# Editing a nanobody against a DUF1488 domain-containing protein

The starting design was a 119-residue nanobody directed at a DUF1488 domain-containing protein from Pseudomonadota.

Target sequence: MVRRTHTPCAGGHDIPLSFPNGSRSYDPTRRRVRFWGYDSALEITFFVEVDALMPVDPQSEADPESAHAEAIALQAFDEGVARIREVAAAVHARRPAYSHHLTLSDF

Starting nanobody: QVQLVESGGGLVQAGGSLRLSCAASGSILSNNQMGWYRQAPGKQRELVAAITVIGALIYADSVKGRFTISRDNAKNTVYLQMNSLKPGDTAVYYCNLYFAENKEPQQYWGQGTQVTVSS

Backbone model:
Amino acid sequence: MVRRTHTPCAGGHDIPLSFPNGSRSYDPTRRRVRFWGYDSALEITFFVEVDALMPVDPQSEADPESAHAEAIALQAFDEGVARIREVAAAVHARRPAYSHHLTLSDF
Amino acid sequence: QVQLVESGGGLVQAGGSLRLSCAASGSILSNNQMGWYRQAPGKQRELVAAITVIGALIYADSVKGRFTISRDNAKNTVYLQMNSLKPGDTAVYYCNLYFAENKEPQQYWGQGTQVTVSS
């Protein structure tokens, strides 16, 4: 049996990313929310698609640049932030990178 | 391949309560979103409440504090407990199921159940 081991990012195999900053921002053009994690001192950028966060909202789809669309996307992100961070850490541990794009299938 | 069957609608006086159920059957991925939408005549369909794939509960502002969504994963059934009903809640209520399969979104709608709130 031969198994290729992936080298996790620097900072260790058992330590999840840290999320010391609760900042996040909504991108209406790509319909995703951006947030950040830290692998030791290395900043890792994450994007999560709105389709992974919340059900279809016809009002938001009709006007994705509206205050409503931003508010509901960020609400969905905030309500799920613990799970989103778990998924983000797992994805990074499996495939270290400077940025990641999380989709519905990641959850 | 997937069927959604709503039940629990009906006629109720303002201030009353109803409980809607939506049973899903067929080939359904466990990581899915289920929710309730409503549409009154001449209006756009609007989101009422949903349980997202990550377990977050989403409510429209107009129903917060009055409606509660819940789910029985063993039965693939989602419920909407509607309390303190108002005439403005009158609409056809639709169940929705959404998940990704092979990176393709799959979305299913029930046929709807009428809720009528008399003044």
């Amino acid at each position: 049996m031969v198994r290729r081991t992936h080298t996790p990012c620097a900072g260790g195999h058992d330590i999840p990313l840290s999320f010391p900053n609760g900042s996040r921002s909504y991108d209406p053009t790509r319909r995703r929310v951006r947030f950040w994690g830290y692998d030791s001192a290395l900043e890792i950028t994450f994007f999560v698609e709105v389709d992974a966060l919340m059900p279809v909202d016809p009002q938001s789809e009709a006007d994705p640049e509206s205050a409503h669309a931003e508010a509901i996307a960020l609400q969905a992100f905030d309500e799920g932030v613990a799970r989103i961070r778990e998924v983000a850490a797992a994805v990074h541990a499996r495939r270290p990178a400077y940025s990641h794009h999380l989709t519905l299938s990641d959850f | 391949q997937v069927q959604l069957v709503e039940s629990g609608g009906g006629l109720v006086q303002a201030g009353g309560s109803l409980r809607l159920s939506c049973a899903a059957s067929g080939s359904i991925l466990s990581n899915n979103q289920m929710g309730w939408y409503r549409q009154a005549p001449g209006k756009q369909r609007e989101l009422v409440a949903a349980i997202t794939v990550i377990g977050a509960l989403i409510y429209a502002d107009s129903v917060k504090g009055r409606f509660t969504i819940s789910r029985d994963n063993a039965k693939n059934t989602v419920y909407l407990q509607m309390n303190s009903l108002k005439p403005g809640d009158t609409a056809v209520y639709y169940c929705n199921l959404y998940f990704a399969e092979n990176k393709e979104p799959q979305q299913y709608w029930g046929q709807g159940t009428q809720v009528t709130v008399s003044s």

Numbering is sequential along each chain, with no antibody scheme applied. All structures were predictions, and effects on binding were computed from them rather than measured.

The nanobody's CDR2 lay against the target helix spanning I72 to I84. Its Q33 and framework residues Y37 and L47 met the target stretch from D51 to P58, while N31, V53, Y98 and A100 reached target L104 or F107. Each variant was compared with its parent sequence, the best design at that point.

## N31Q+A50L+V53Q

Binder N31 hydrogen-bonded to the backbone of target F107, A50 rested on target P55, and V53 on target L104 and F107. The variant was predicted to bind worse and had no reliable pose. Crowding at the proline or a polar group in a hydrophobic patch could each have been responsible.

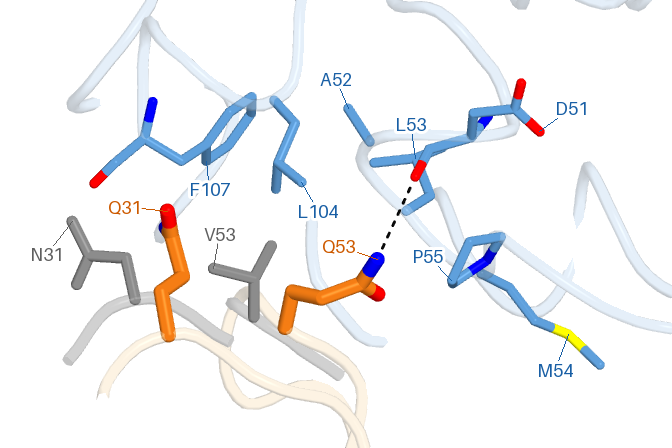
V53Q and N31Q with target L53, L104 and F107; old side chains are gray, new ones orange and target residues blue. Only one of the repeated predictions is pictured each time, with dashes for its possible hydrogen bonds; the text goes by what most predictions agree on, which may be fewer bonds.

## Q107K

Binder Q107, in CDR3, only grazed target V56. Lysine was predicted to impair binding. It made the same marginal contact, so the contacts did not explain the loss.

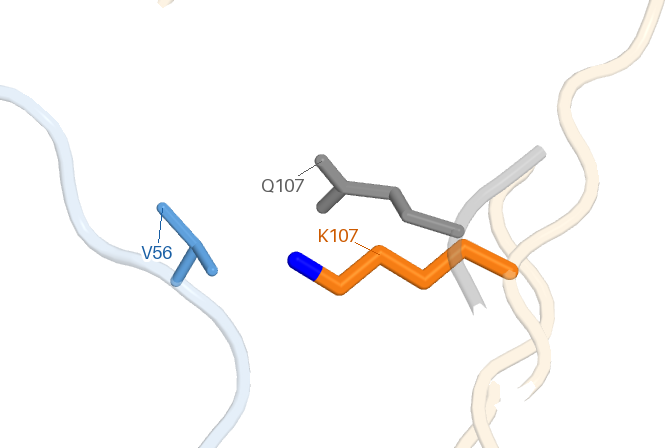
Q107K beside target V56.

## T52F

Binder T52, in CDR2, sat against target L53. Phenylalanine was computed to be strongly unfavorable. The complex could not be modelled with confidence, perhaps because the ring needed more room than the site offered.

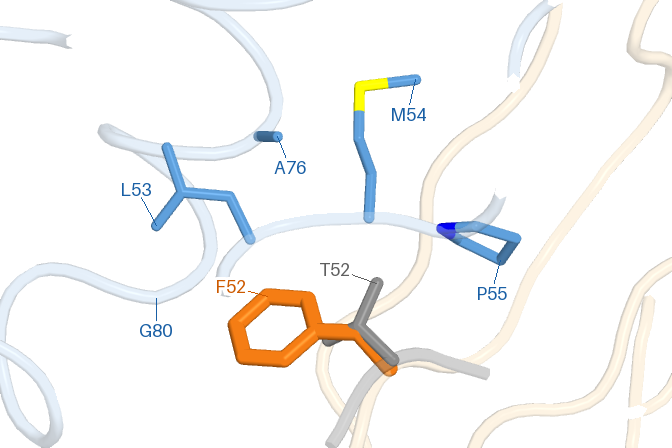
T52F with target L53, M54, P55 and A76.

## T52E+A56L+F99Y

Binder T52 contacted target L53, A56 lay on target E79, and F99 brushed target L104. This combination was predicted to bind far worse, leaving no dependable pose. A charge beside leucine may have been costly, though no edit was isolated.

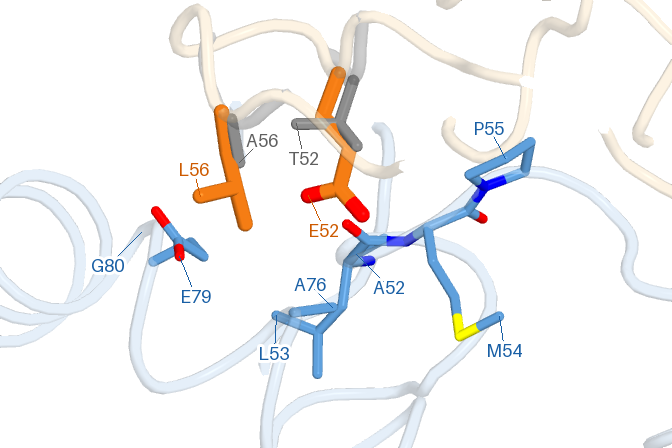
T52E and A56L laid onto the earlier design's pose, with target L53, A76 and E79.

## I54T+A56V+A100I

Binder I54 nestled among target G80, R83, I84 and F107, while A56 met target E79 and A100 met target L104. Together the edits were predicted to impair binding severely, and placement became uncertain. Either threonine's polarity or the bulk replacing the alanines might explain this.

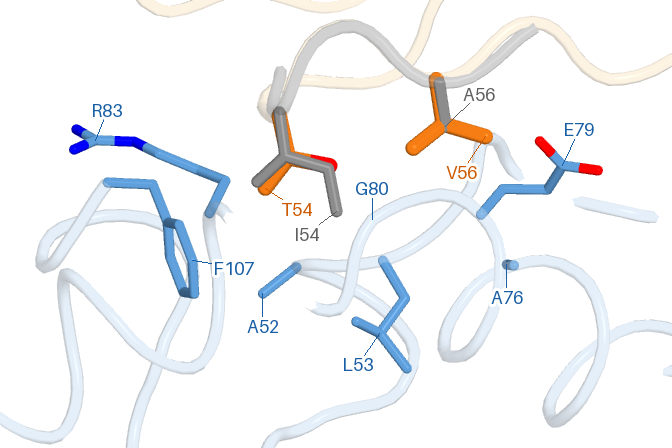
I54T and A56V laid onto the earlier design's pose, with target E79, G80, R83 and F107.

## A56F+Y98N+F99L

Binder A56 touched target E79, Y98 leaned on target L104, and F99 barely reached that leucine. The set was computed to be unfavorable.

F56 stayed on target E79, N98 skimmed target D51 and L104, and L99 remained peripheral. Binder Q33 gained target L104, but I54 lost target I84 and I58 lost target A76. The phenyl ring may have eased CDR2 off the helix, although the edits could not be separated.

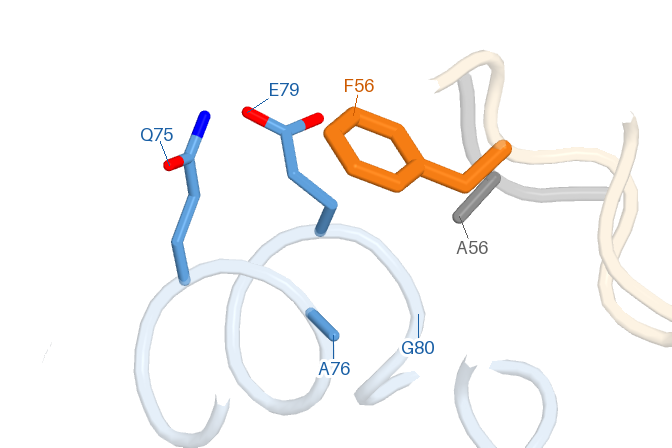
A56F with target Q75, A76, E79 and G80.

## I54L

Binder I54 occupied the hollow formed by target G80, R83, I84 and F107. Leucine was predicted to improve binding and entered the parent sequence. It kept all those partners and added target L53, suggesting that a differently branched hydrocarbon fitted this largely nonpolar site better.

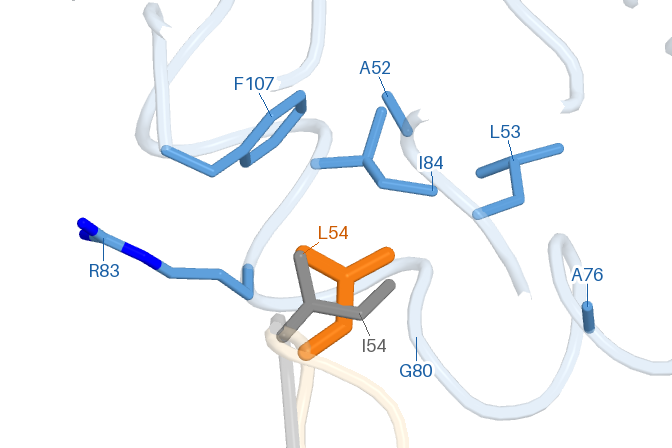
I54L with target L53, G80, R83, I84 and F107.

## T52Y

In the new parent, binder T52 touched target L53 and M54. With tyrosine, the nanobody was predicted to bind much worse and had no trustworthy pose. As with phenylalanine, the ring was probably too large.

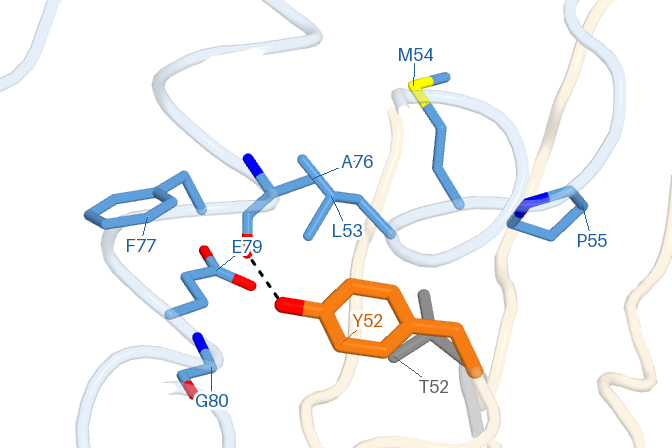
T52Y with target L53, M54, P55, A76 and F77.

## T52L

Leucine was next to replace binder T52 against target L53 and M54. It was computed to be highly unfavorable, with no convincing pose. Matching the hydrophobic neighbours apparently could not replace threonine's compact shape or its hydroxyl.

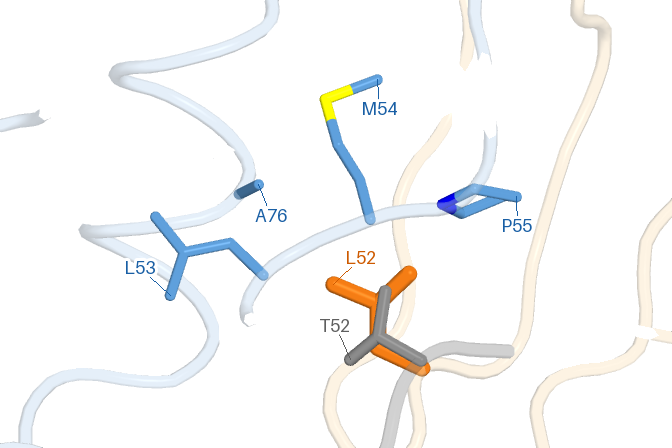
T52L with target L53, M54, P55 and A76.

## T52V+Y98S+F99M

Binder T52 lay on target L53 and M54, with Y98 against target L104 and F99 at its fringe. The variant was predicted to bind far worse, and its pose was unresolved. Valine is about threonine's size, hinting that the hydroxyl mattered, but the CDR3 edits could also have caused the loss.

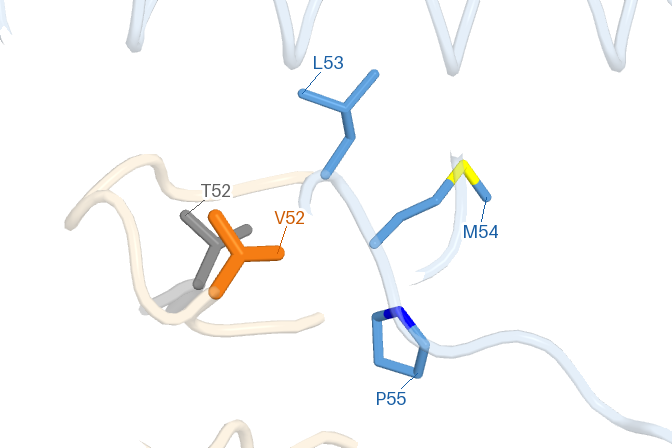
T52V with target L53, M54 and P55.

## Q33V

Binder Q33, in CDR1, hydrogen-bonded to the backbone of target M54 and contacted M54 and P55. Valine was predicted to impair binding sharply. No reliable pose emerged, plausibly because a short hydrocarbon side chain cannot reach and bond to that backbone.

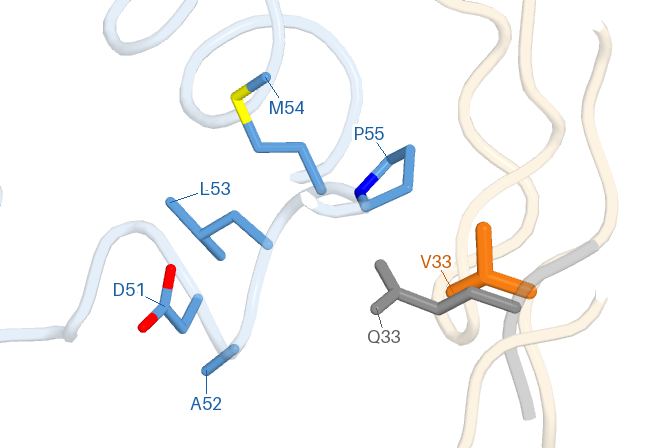
Q33V with target D51, M54 and P55.

## F99M

Binder F99 made only glancing contact with target L104. Methionine was computed to be about neutral and was not kept. It was equally peripheral, which probably explained the indifference, although binder L47 lost contact with target P55.

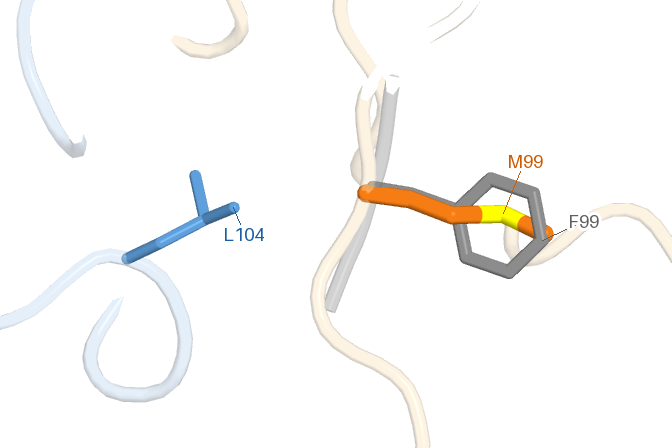
F99M beside target L104.

## L57H

Binder L57 hydrogen-bonded through its backbone to target E79. Histidine left predicted binding essentially unchanged, so leucine stayed. H57 bonded to both target Q75 and E79, still through its backbone, suggesting that the side chain mattered little.

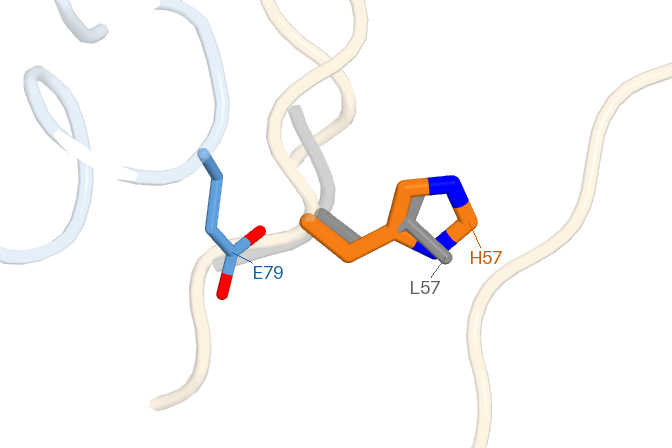
L57H beside target E79.

## L54V

Binder L54 contacted target L53, G80, R83, I84 and F107. The valine variant was predicted to bind better and became the parent sequence.

V54 gave up target L53 but held the rest, while binder V53 gained target F107 and A56 gained target A76. The smaller residue may have let CDR2 settle closer. Since valine and leucine both outdid isoleucine, fit seemed more important than size alone.

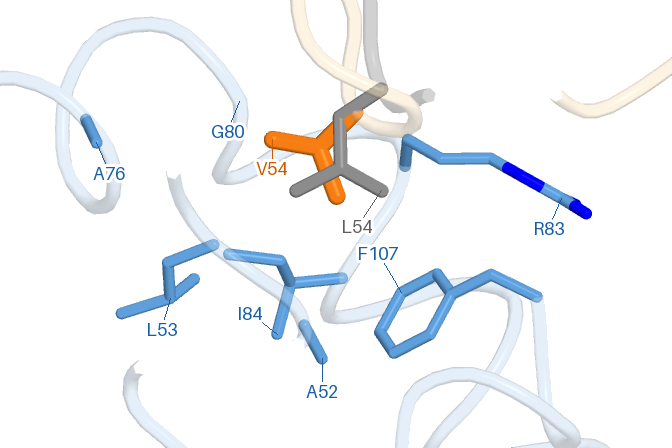
L54V with target L53, G80, R83, I84 and F107.

## T52M+I58W+Y98D

Binder T52 touched target L53, I58 lay along target I72, Q75 and A76, and Y98 met target L104. These edits were computed to be very unfavorable and gave no credible pose. Losing T52 might have sufficed, though tryptophan's bulk or an aspartate near target D51 could have contributed.

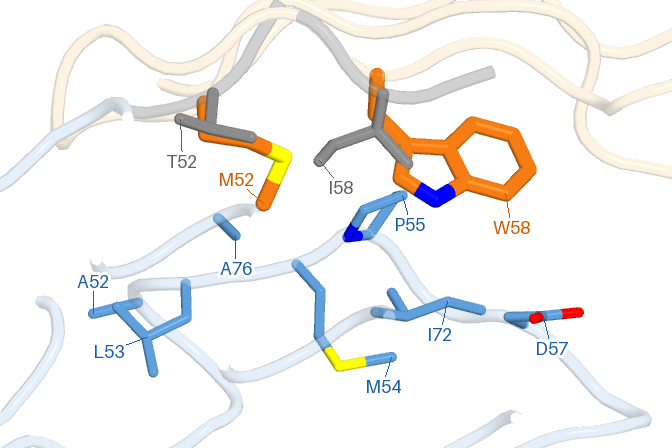
T52M and I58W with target L53, M54, I72 and A76.

## A50L+V53Y+Y98P

Binder A50 sat on target P55, V53 on target L104 and F107, and Y98 on target L104. Binding was predicted to be much worse, with the pose uncertain. The larger residues may have crowded the interface, or proline may have distorted the base of CDR3.

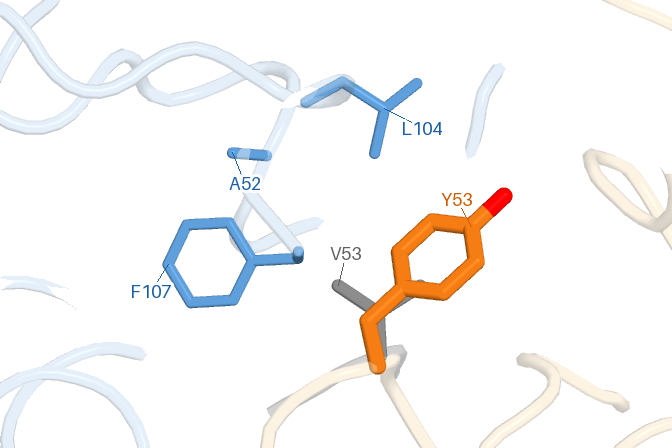
V53Y with target A52, L104 and F107.

## Q33V in the V54 parent

Here binder Q33 rested on target P55 without its earlier hydrogen bond. Valine was predicted to impair binding, though less severely than before. V33 kept target P55, but binder V54 lost target I84 and A56 lost target A76. Shortening this residue apparently disturbed the seating of CDR2.

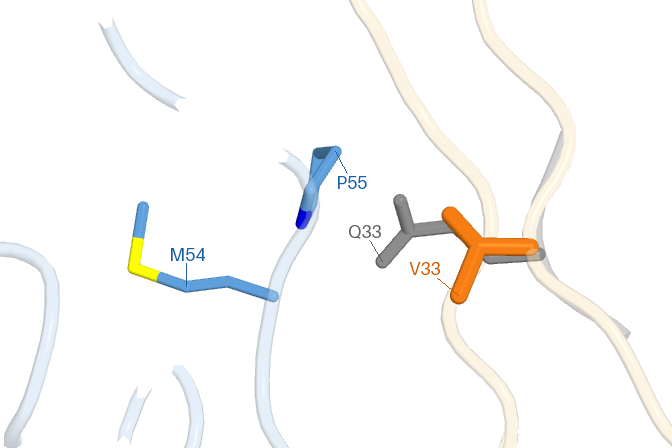
Q33V with target M54 and P55.

## Q33H

Binder Q33 again started with target P55 as its only partner. Histidine was computed to be favorable and was carried forward.

H33 hydrogen-bonded to the backbone of target D51 and contacted target A52, L53, M54, P55 and L104. Binder Y98 gained a hydrogen bond to target D51 and packing against D51 and P55. A flat, polar ring probably suited this mix of exposed backbone and hydrophobic side chains. That seemed to outweigh losing binder N31's bond to target F107, V54's contact with target I84 and A56's with target A76.

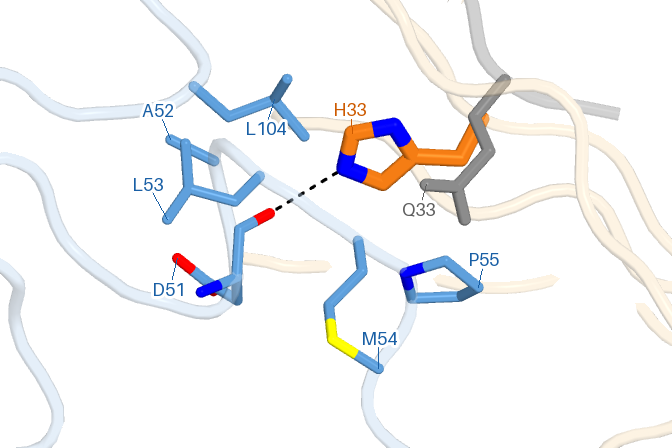
Q33H with target D51, A52, L53, M54, P55 and L104.

## L29S+I58L+Y98N

Binder L29 had no stable target contact, and I58 touched only target A76. Binder Y98 hydrogen-bonded to target D51 and contacted D51, P55, V56 and L104. The variant was predicted to bind better and replaced the parent sequence.

S29 remained unengaged and N98 only grazed target P55 and L104, but L58 spanned target M54, I72, Q75 and A76. Binder N31 regained its bond to target F107, A56 regained target A76, and H33 exchanged packing on target A52 for a bond to its backbone. Leucine's wider reach was a plausible cause, but no edit was tested alone, and Y98N had also appeared in an unfavorable set.

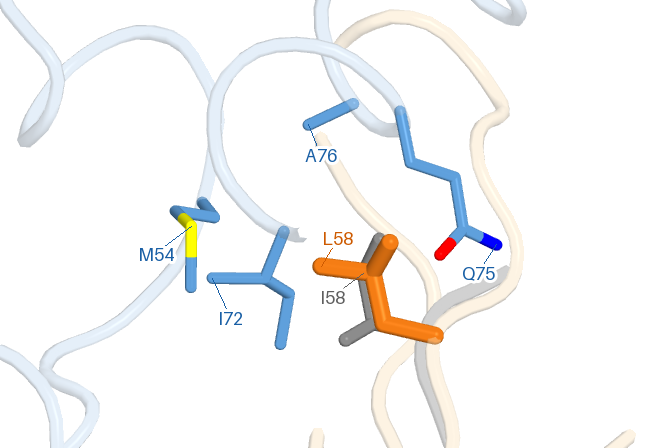
I58L with target M54, I72, Q75 and A76.

## The resulting design and what the target wants

The best design carried L29S+Q33H+I54V+I58L+Y98N. It was predicted to bind far better than the start, with a confidently modelled interface.

Final nanobody: QVQLVESGGGLVQAGGSLRLSCAASGSISSNNHMGWYRQAPGKQRELVAAITVVGALLYADSVKGRFTISRDNAKNTVYLQMNSLKPGDTAVYYCNLNFAENKEPQQYWGQGTQVTVSS

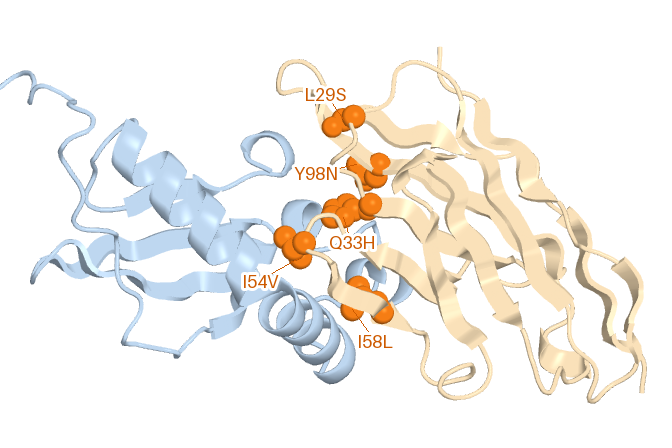
The final complex, target pale blue and binder pale orange, with side chains that differ from the start as orange spheres.

The predictions favored a compact, mostly aliphatic CDR2 on the binder. Position 54 did best as valine against target G80, R83, I84 and F107, and the best design placed leucine at 58, between target M54 and the helix. Threonine was preferred at 52, where every variant with a replacement was predicted to bind far worse.

Hydrogen bonds to the target's backbone complemented this packing. Histidine was favored at binder position 33, reaching target D51 and A52, while binder N31 bonded to target F107 and Y37 to target V56. Binder positions 57 and 99 each tolerated a substitution, and tyrosine at 98 was dispensable in the final combination.

The predictions argued against replacing binder T52, or using valine at 33 or lysine at 107. Enlarging binder A50, V53, A56 or A100 also looked risky, though those edits were only tried in combinations.